# An antibody Fv against the PUA domain of a pseudouridine synthase

The target was the PUA domain of probable tRNA pseudouridine synthase B from Picrophilus torridus.

Target sequence: YPKVIVKETALKNIAHGSDIYPAGIHAITGSPKKGDVVAVYTEKNELVATGTMMVNADEIYDLKVIDIDNVLI

Starting Fv, numbered sequentially along each chain: VH: QVQLVQSGAEVKKPGSSVKVSCKASGGGNMDYIDHWVRQAPGQGLEYLGYIYSDDGETNYNEKFKGRVTITADKSTSTAYMELSSLRSEDTAVYYCARQLFIVEYFPLLYWGQGTMVTVSS VL: DVVMTQSPLSLPVTLGQPASISCRSSQSLVNSDGDTLLYWFQQRPGQSPRRLIYKVDNRYSGVPDRFSGSGSGTDFTLKISRVEAEDVGVYYCMQSVQKIDTFGQGTKLEIK

Modelled complex:
């Protein structure tokens, strides 16, 4: 899956299944499109969730980026 | 979506300076890189340089080094390009373009409308 | 510096026919991650440039599928399978492998 690396400050929200907005993201690898499944990692490279892209990577601005599907922590 | 709005057209005399502003609408908190590109009438695109929003690091095309200064104010999501010692060949439309840090390999993703700078005596 | 060379510089095309634009770089555009950092931009008359193709052959969102990119090494091509009136404008290739981006000279596409 394309990899989404989140900031440490976003981990509490992700653990509760909260969706991911641009401010919580450190980096997105590849060029995932809307509807793609992504793997959500910490900055320490720990897999913490899976989710679905809500926008194409080249359209990211201020809206929800990832709808969390499965929390793994 | 990001909209980049630039300052209005300017008419300048040789030897003077011009400062063009570029403000992003909507004011995001994301880190970005602002690029500056110009286009002389009937000519192609020419890259000037960039600035990083997070630490203010700049790099300039060597052709313009010493005459171009790029600055940014992250609190207002605004970048500035200043070109000094203007000559008639600096007559061009000046564009800003924005790249977002969090997405790889999308340089010049969003473009401003351009600012016409005319240098004439 | 990386020099980007486009051909042709002027491309008159009959509406509905294919168009092909060549771009050559003076050196490899492959970065340390193995990605080829070659981009295409479109500038319609009186407008700002806009993004078209990233990393050789990937269309940005909203770009019609009649646009396609190809190439490797130092030789790259932009193709339009069926030219439409709205495709009139100037097309630029750009490298982003170095700190200072550089553009090709542009190819002006016109309907004849």
């Amino acid at each position: 899956y394309p990899k989404v690396i989140v900031k440490e400050t976003a981990l509490k929200n992700i653990a509760h299944g909260s969706d991911i907005y641009p401010a919580g993201i450190h980096a997105i690898t590849g060029s995932p499109k809307k509807g793609d499944v992504v793997a959500v990692y910490t900055e320490k490279n720990e897999l913490v969730a899976t989710g679905t892209m809500m926008v194409n990577a080249d359209e990211i601005y201020d809206l929800k980026v990832i709808d969390i599907d499965n929390v793994l922590i | 979506q990001v909209q980049l709005v630039q300052s209005g057209a300017e008419v300048k005399k040789p030897g003077s300076s011009v400062k063009v502003s570029c403000k992003a609408s909507g004011g995001g908190n994301m880190d970005y890189i602002d690029h500056w590109v110009r286009q002389a009438p009937g000519q192609g695109l020419e890259y000037l340089g960039y600035i990083y929003s997070d630490d203010g690091e700049t790099n300039y095309n060597e052709k313009f080094k010493g005459r171009v200064t790029i600055t940014a104010d992250k609190s207002t999501s605004t970048a500035y390009m200043e070109l000094s010692s203007l000559r008639s060949e600096d007559t061009a439309v000046y564009y800003c373009a924005r790249q977002l840090f969090i997405v790889e390999y999308f340089p010049l993703l969003y473009w401003g409308q351009g600012t016409m700078v005319t240098v004439s005596s | 510096d990386v020099v980007m060379t486009q051909s042709p510089l002027s491309l008159p095309v009959t509406l509905g026919q294919p168009a092909s634009i060549s771009c050559r770089s003076s050196q490899s555009l492959v970065n340390s991650d193995g990605d080829t950092l070659l981009y295409w931009f479109q500038q319609r008359p009186g407008q700002s440039p806009r993004r078209l193709i990233y990393k050789v052959d990937n269309r940005y969102s909203g770009v019609p599928d009649r646009f396609s990119g190809s190439g490797s090494g130092t030789d790259f091509t932009l193709k339009i399978s069926r030219v439409e009136a709205e495709d009139v404008g100037v097309y630029y290739c750009m490298q982003s492998v170095q700190k200072i981006d550089t553009f090709g000279q542009g190819t002006k596409l016109e309907i004849k």

Every structure and binding change described here was predicted by computation, not measured.

## The heavy-chain loops and their neighbours

The first mutant carried heavy-chain G27W/M30Y/V103W. In the starting design, the glycine grazed target Tyr61, the methionine lay against target Pro22 and Tyr61, and the valine met target Ile28. Computed binding went down. No reliable pose emerged, though three enlarged side chains may have crowded the interface.

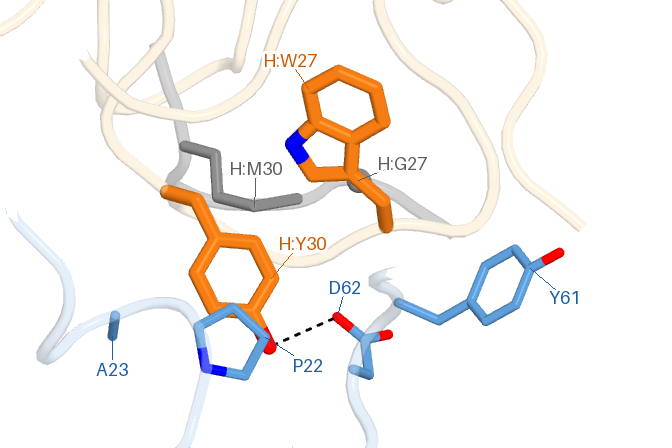
Heavy-chain M30Y and G27W near target Pro22 and Tyr61, with old side chains gray, new ones orange and target residues blue. Here and below, any dashes link polar atoms that lie close in one sampled model; the text goes by what most predictions agree on, which may be fewer bonds.

Heavy-chain F106L removed a ring that rested on target Ser31, Ala57 and Asp58. The modelled interface probably deteriorated. Leucine may have covered this patch less fully, but its placement was uncertain.

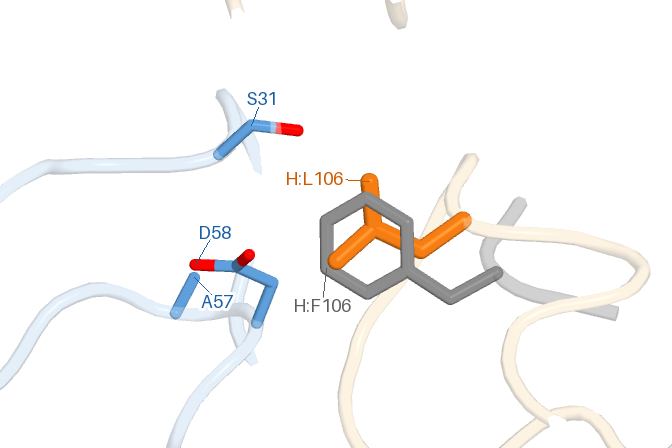
Heavy-chain F106L beside target Ser31, Ala57 and Asp58.

Heavy-chain I102V came with light-chain Y60K. The isoleucine touched target Ile25 and His26 and formed a backbone-to-backbone hydrogen bond with target Ile28, while the tyrosine leaned on target Asp58. The predicted loss was large, and no dependable pose remained. Poorer packing at either site could have been responsible.

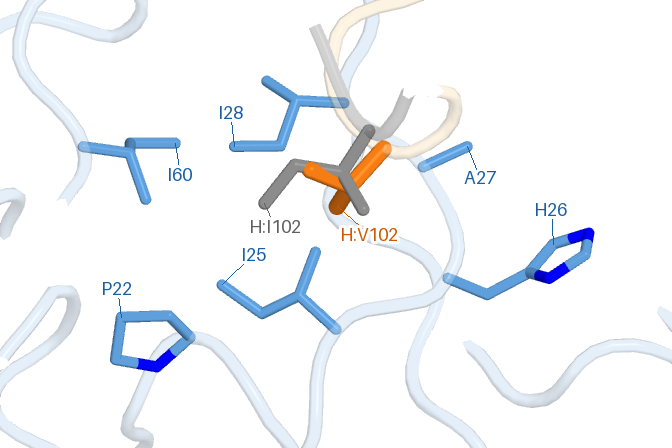
Heavy-chain I102V among target Ile25, His26 and Ile28.

## Around target Tyr61 and Asp58

Heavy-chain G26F put a ring where glycine had only brushed target Tyr61. Computed binding went up, and this mutant became the parent. The phenylalanine settled against that tyrosine, suggesting a benefit from added aromatic contact.

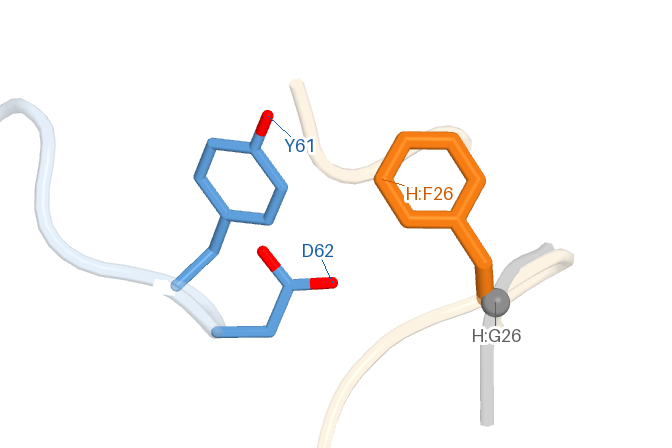
Heavy-chain G26F beside target Tyr61 and Asp62.

Light-chain S61M replaced a serine that hydrogen-bonded to target Asn56 and Asp58 and touched target Glu59. It was predicted to impair binding severely. The pose was unresolved, but methionine lacks the hydroxyl and probably suited this polar site poorly.

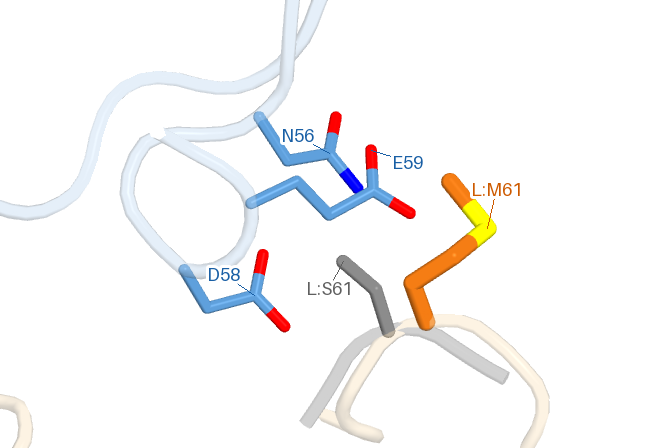
Light-chain S61M at target Asn56, Asp58 and Glu59.

The next mutant joined heavy-chain F26H/I102P to light-chain R59Q. The phenylalanine had contacted target Tyr61, the isoleucine had paired with the target strand at Ile28, and the arginine had skimmed target Lys33. Computed binding fell steeply, leaving no trustworthy pose. Proline has no backbone NH and may have disrupted the pairing, although its effect was not isolated.

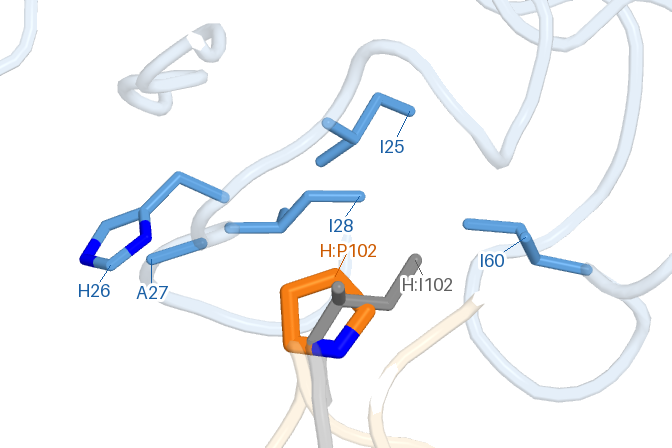
Heavy-chain I102P near target Ile25, His26 and Ile28.

Heavy-chain F26G/M30F/L109P altered two side chains at target Tyr61, including the methionine that also reached target Pro22, and a leucine lying against target Asp58. The combination was expected to hurt greatly. The complex could not be placed reliably; lost packing and a loop distorted by proline were both plausible causes.

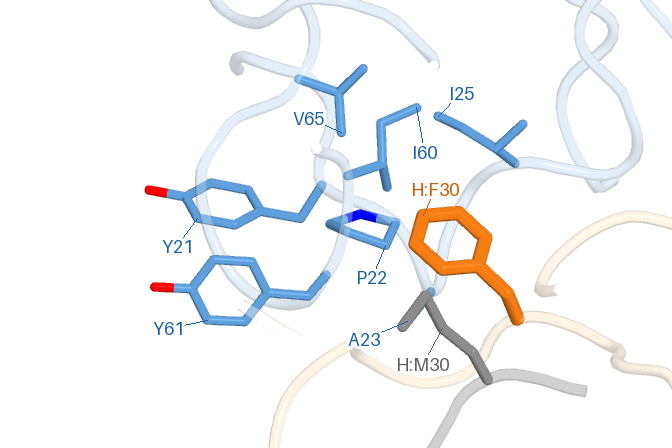
Heavy-chain M30F, laid onto the earlier design's pose, near target Pro22, Ile60 and Tyr61.

Heavy-chain F26R and light-chain S61G exchanged the ring at target Tyr61 and the serine bonded to target Asn56 and Asp58. The modelled interface deteriorated. Arginine kept contact with Tyr61 and formed a salt bridge to target Asp62, but glycine retained only a backbone hydrogen bond to Asp58. Losing the hydroxyl, as in light-chain S61M, may have outweighed the new contacts.

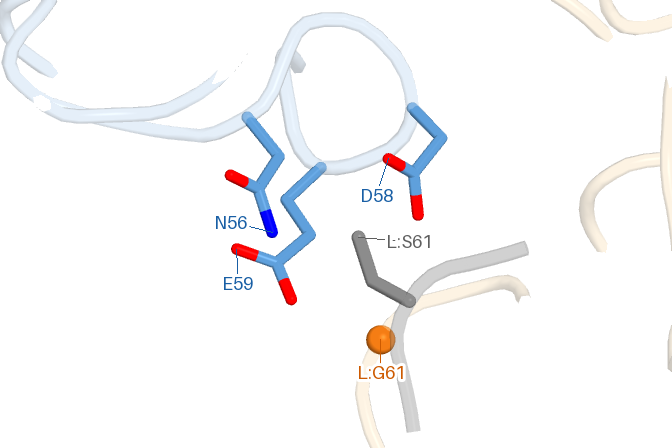
Light-chain S61G at target Asn56, Asp58 and Glu59.

## Light-chain CDR2 and heavy-chain CDR3

Light-chain D57S changed an aspartate with no persistent target contact. Computed binding was essentially unchanged, and the parent was kept. Serine made no lasting contact either, which likely explained the indifference.

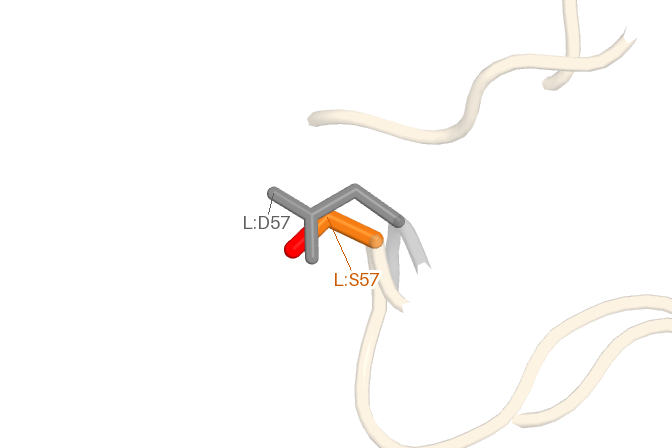
Light-chain D57S, with no target residue close enough to draw.

Heavy-chain E104P/F106L replaced a glutamate that had no steady target partner and the ring on target Ser31, Ala57 and Asp58. A large predicted gain made this mutant the parent. Leucine kept the Ala57 and Asp58 contacts, while proline scarcely reached target Ile28.

The surrounding contacts shifted more. Heavy-chain Tyr105 came to lie on target Ile28 and Ser31, which heavy-chain Val103 and light-chain Tyr54 had respectively covered. Light-chain Lys55 gained a hydrogen bond to Ser31, and heavy-chain Tyr110 lost one to the backbone of target Ile60. Since F106L alone had probably hurt an earlier parent, proline may have reshaped the loop, perhaps aided by the smaller leucine.

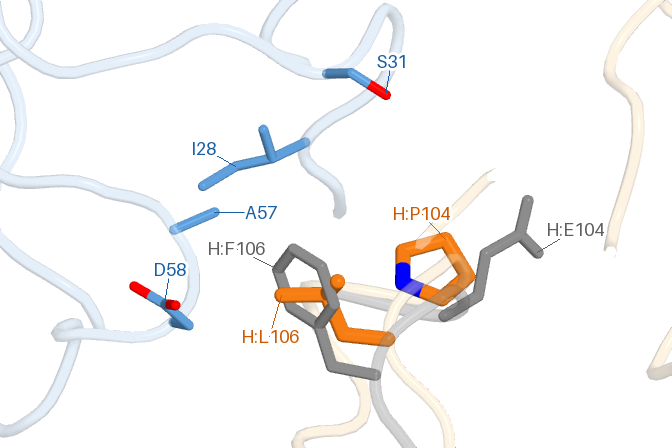
Heavy-chain E104P and F106L near target Ile28, Ser31, Ala57 and Asp58.

Heavy-chain Y105N removed the ring now lying on target Ile28 and Ser31. Computed binding dropped sharply. Asparagine merely grazed target Gly30, and the hydrogen bonds from light-chain Lys55 to target Ser31 and light-chain Asn58 to target Lys33 disappeared. The tyrosine apparently both supplied packing and helped seat the light chain.

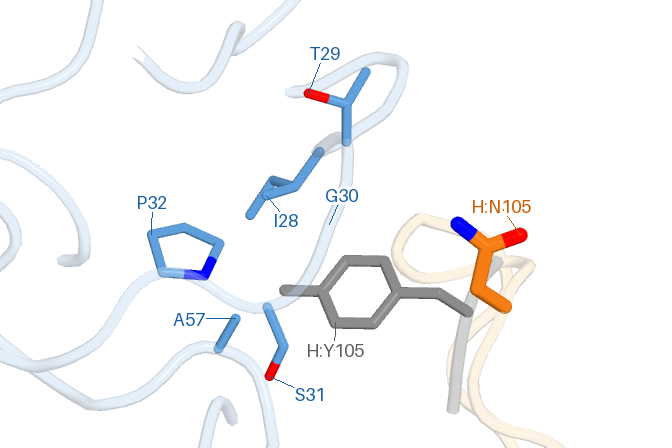
Heavy-chain Y105N beside target Ile28, Gly30 and Ser31.

## The nonpolar surface around target Pro22 and Ile60

Heavy-chain M30F/L100V changed a methionine that now contacted target Pro22, Ile60 and Tyr61, and a leucine that also met Ile60. The result was a large predicted loss, without a credible pose. A rigid ring and a shorter branch may have fitted this surface less well.

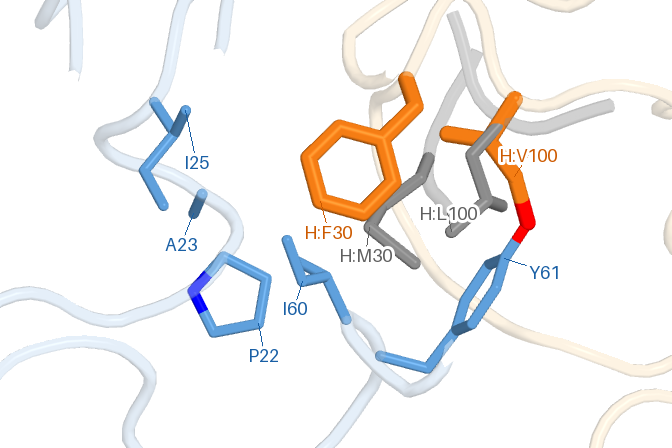
Heavy-chain M30F and L100V near target Pro22, Ile60 and Tyr61.

In heavy-chain I102L/V103L/L109N, the original isoleucine touched target Pro22, Ile25 and His26, the valine target Ala57, and the leucine target Asp58. The modelled interface deteriorated greatly. The backbone bond to target Ile28 survived, and asparagine bonded to the Asp58 backbone. However, both new leucines pressed on Ile28, while heavy-chain Tyr105 lost its hold there and on target Ser31. They may have displaced the ring.

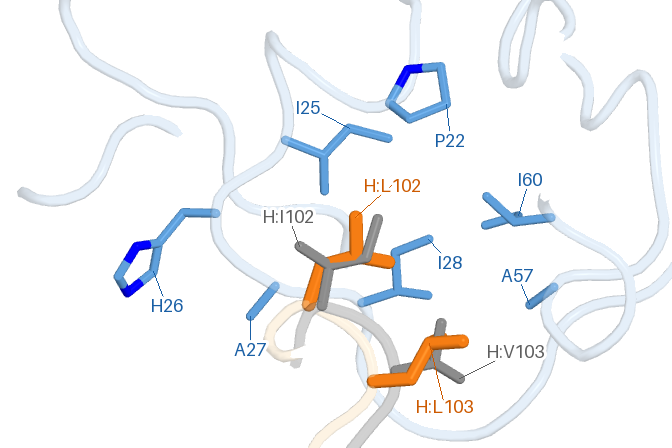
Heavy-chain I102L and V103L among target Ile25, Ile28 and Ala57.

Heavy-chain F26G/G28H/F101A involved a phenylalanine that by now only skimmed target Tyr61, a glycine without steady contact, and another phenylalanine just reaching target His26. It was predicted to improve binding and became the parent. The new residues were equally peripheral, although heavy-chain Ile102 gained contact with target Ile60. The contacts did not clearly explain the gain, and no single replacement could be credited.

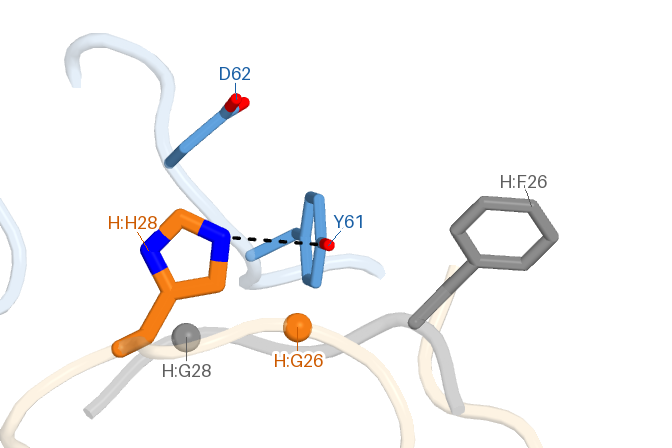
Heavy-chain G28H and F26G near target Tyr61 and Asp62.

## The target strand and loop from Ile28 to Lys33

Heavy-chain G26L/Y105P was combined with light-chain Y54W. The glycine had brushed target Tyr61, the heavy-chain tyrosine had covered target Ile28 and Ser31, and the light-chain tyrosine had lightly touched target Ser31 and Lys33. Computed binding went far down. Leucine reached Tyr61, and proline and tryptophan both met target Gly30, but packing on target Ala57 and the light-chain Lys55 bond to Ser31 were lost. As with heavy-chain Y105N, removing that ring was a likely cause.

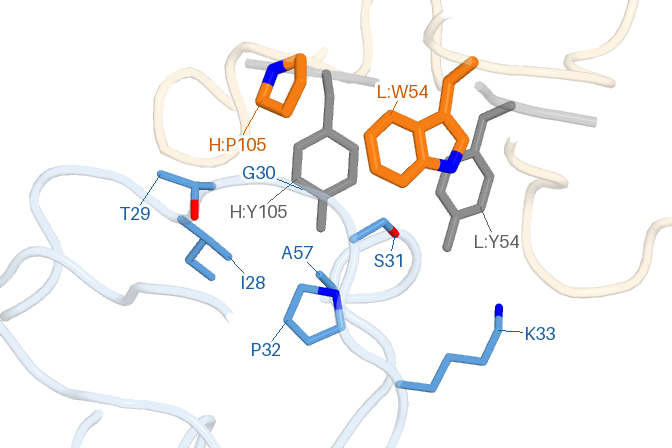
Heavy-chain Y105P and light-chain Y54W near target Ile28, Gly30 and Ser31.

Heavy-chain I102N/Y105T replaced the isoleucine on target Ile25, His26 and Ile60 and the tyrosine on target Ile28 and Ser31. The pair was expected to hurt severely. No reliable pose resulted, but small polar side chains presumably could not replace the nonpolar packing.

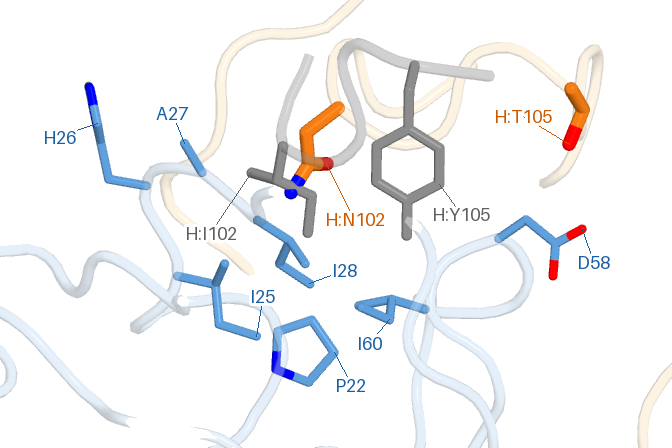
Heavy-chain I102N and Y105T near target Ile25, His26, Ile28 and Ile60.

Heavy-chain M30V and light-chain N58Y changed the methionine on target Pro22 and the asparagine hydrogen-bonded to target Lys33. A predicted loss followed. Valine still touched Pro22, whereas tyrosine lay against target Ser31 without the Lys33 bond. Either that missing bond or valine's shorter reach could have been responsible.

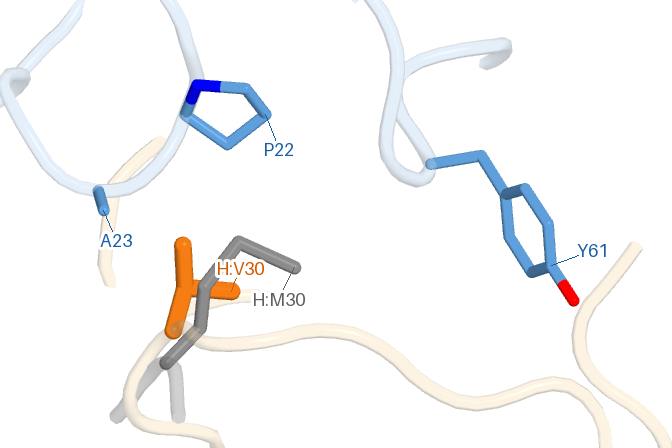
Heavy-chain M30V beside target Pro22, Ala23 and Tyr61.

## The interface as a whole

The best design carried heavy-chain G28H/F101A/E104P/F106L with an unchanged light chain, and showed a large predicted gain over the start.

Final Fv: VH: QVQLVQSGAEVKKPGSSVKVSCKASGGHNMDYIDHWVRQAPGQGLEYLGYIYSDDGETNYNEKFKGRVTITADKSTSTAYMELSSLRSEDTAVYYCARQLAIVPYLPLLYWGQGTMVTVSS VL: DVVMTQSPLSLPVTLGQPASISCRSSQSLVNSDGDTLLYWFQQRPGQSPRRLIYKVDNRYSGVPDRFSGSGSGTDFTLKISRVEAEDVGVYYCMQSVQKIDTFGQGTKLEIK

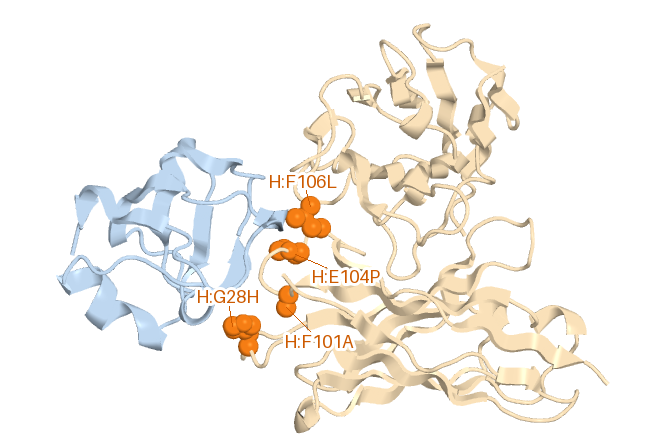
The final complex, with the target pale blue, the binder pale orange and side chains that differ from the start as orange spheres.

The predictions favored a largely nonpolar heavy-chain CDR3. Within it, Ile102 lay along target Ile25 and His26 with its backbone bonded to target Ile28, and Tyr105 spread an aromatic ring over target Ile28 and Ser31. The pairing of heavy-chain Pro104 and Leu106 appeared to support this arrangement. Heavy-chain Met30, Leu100, Val103 and Leu109 added nonaromatic packing around target Pro22, Ile60, Ala57 and Asp58, although none was varied alone.

From the light chain, the predictions favored hydrogen-bonding side chains, most clearly the small Ser61 facing target Asn56 and Asp58, and probably also light-chain Lys55 and Asn58 facing target Ser31 and Lys33. A ring at heavy-chain position 26 helped the starting design but was absent from the best one. The changes to avoid, by these predictions, were removing the heavy-chain Tyr105 ring or the light-chain Ser61 hydroxyl and, on the evidence of combined replacements only, substituting heavy-chain Ile102 or Met30. New contacts elsewhere did not make up for those losses in computed binding.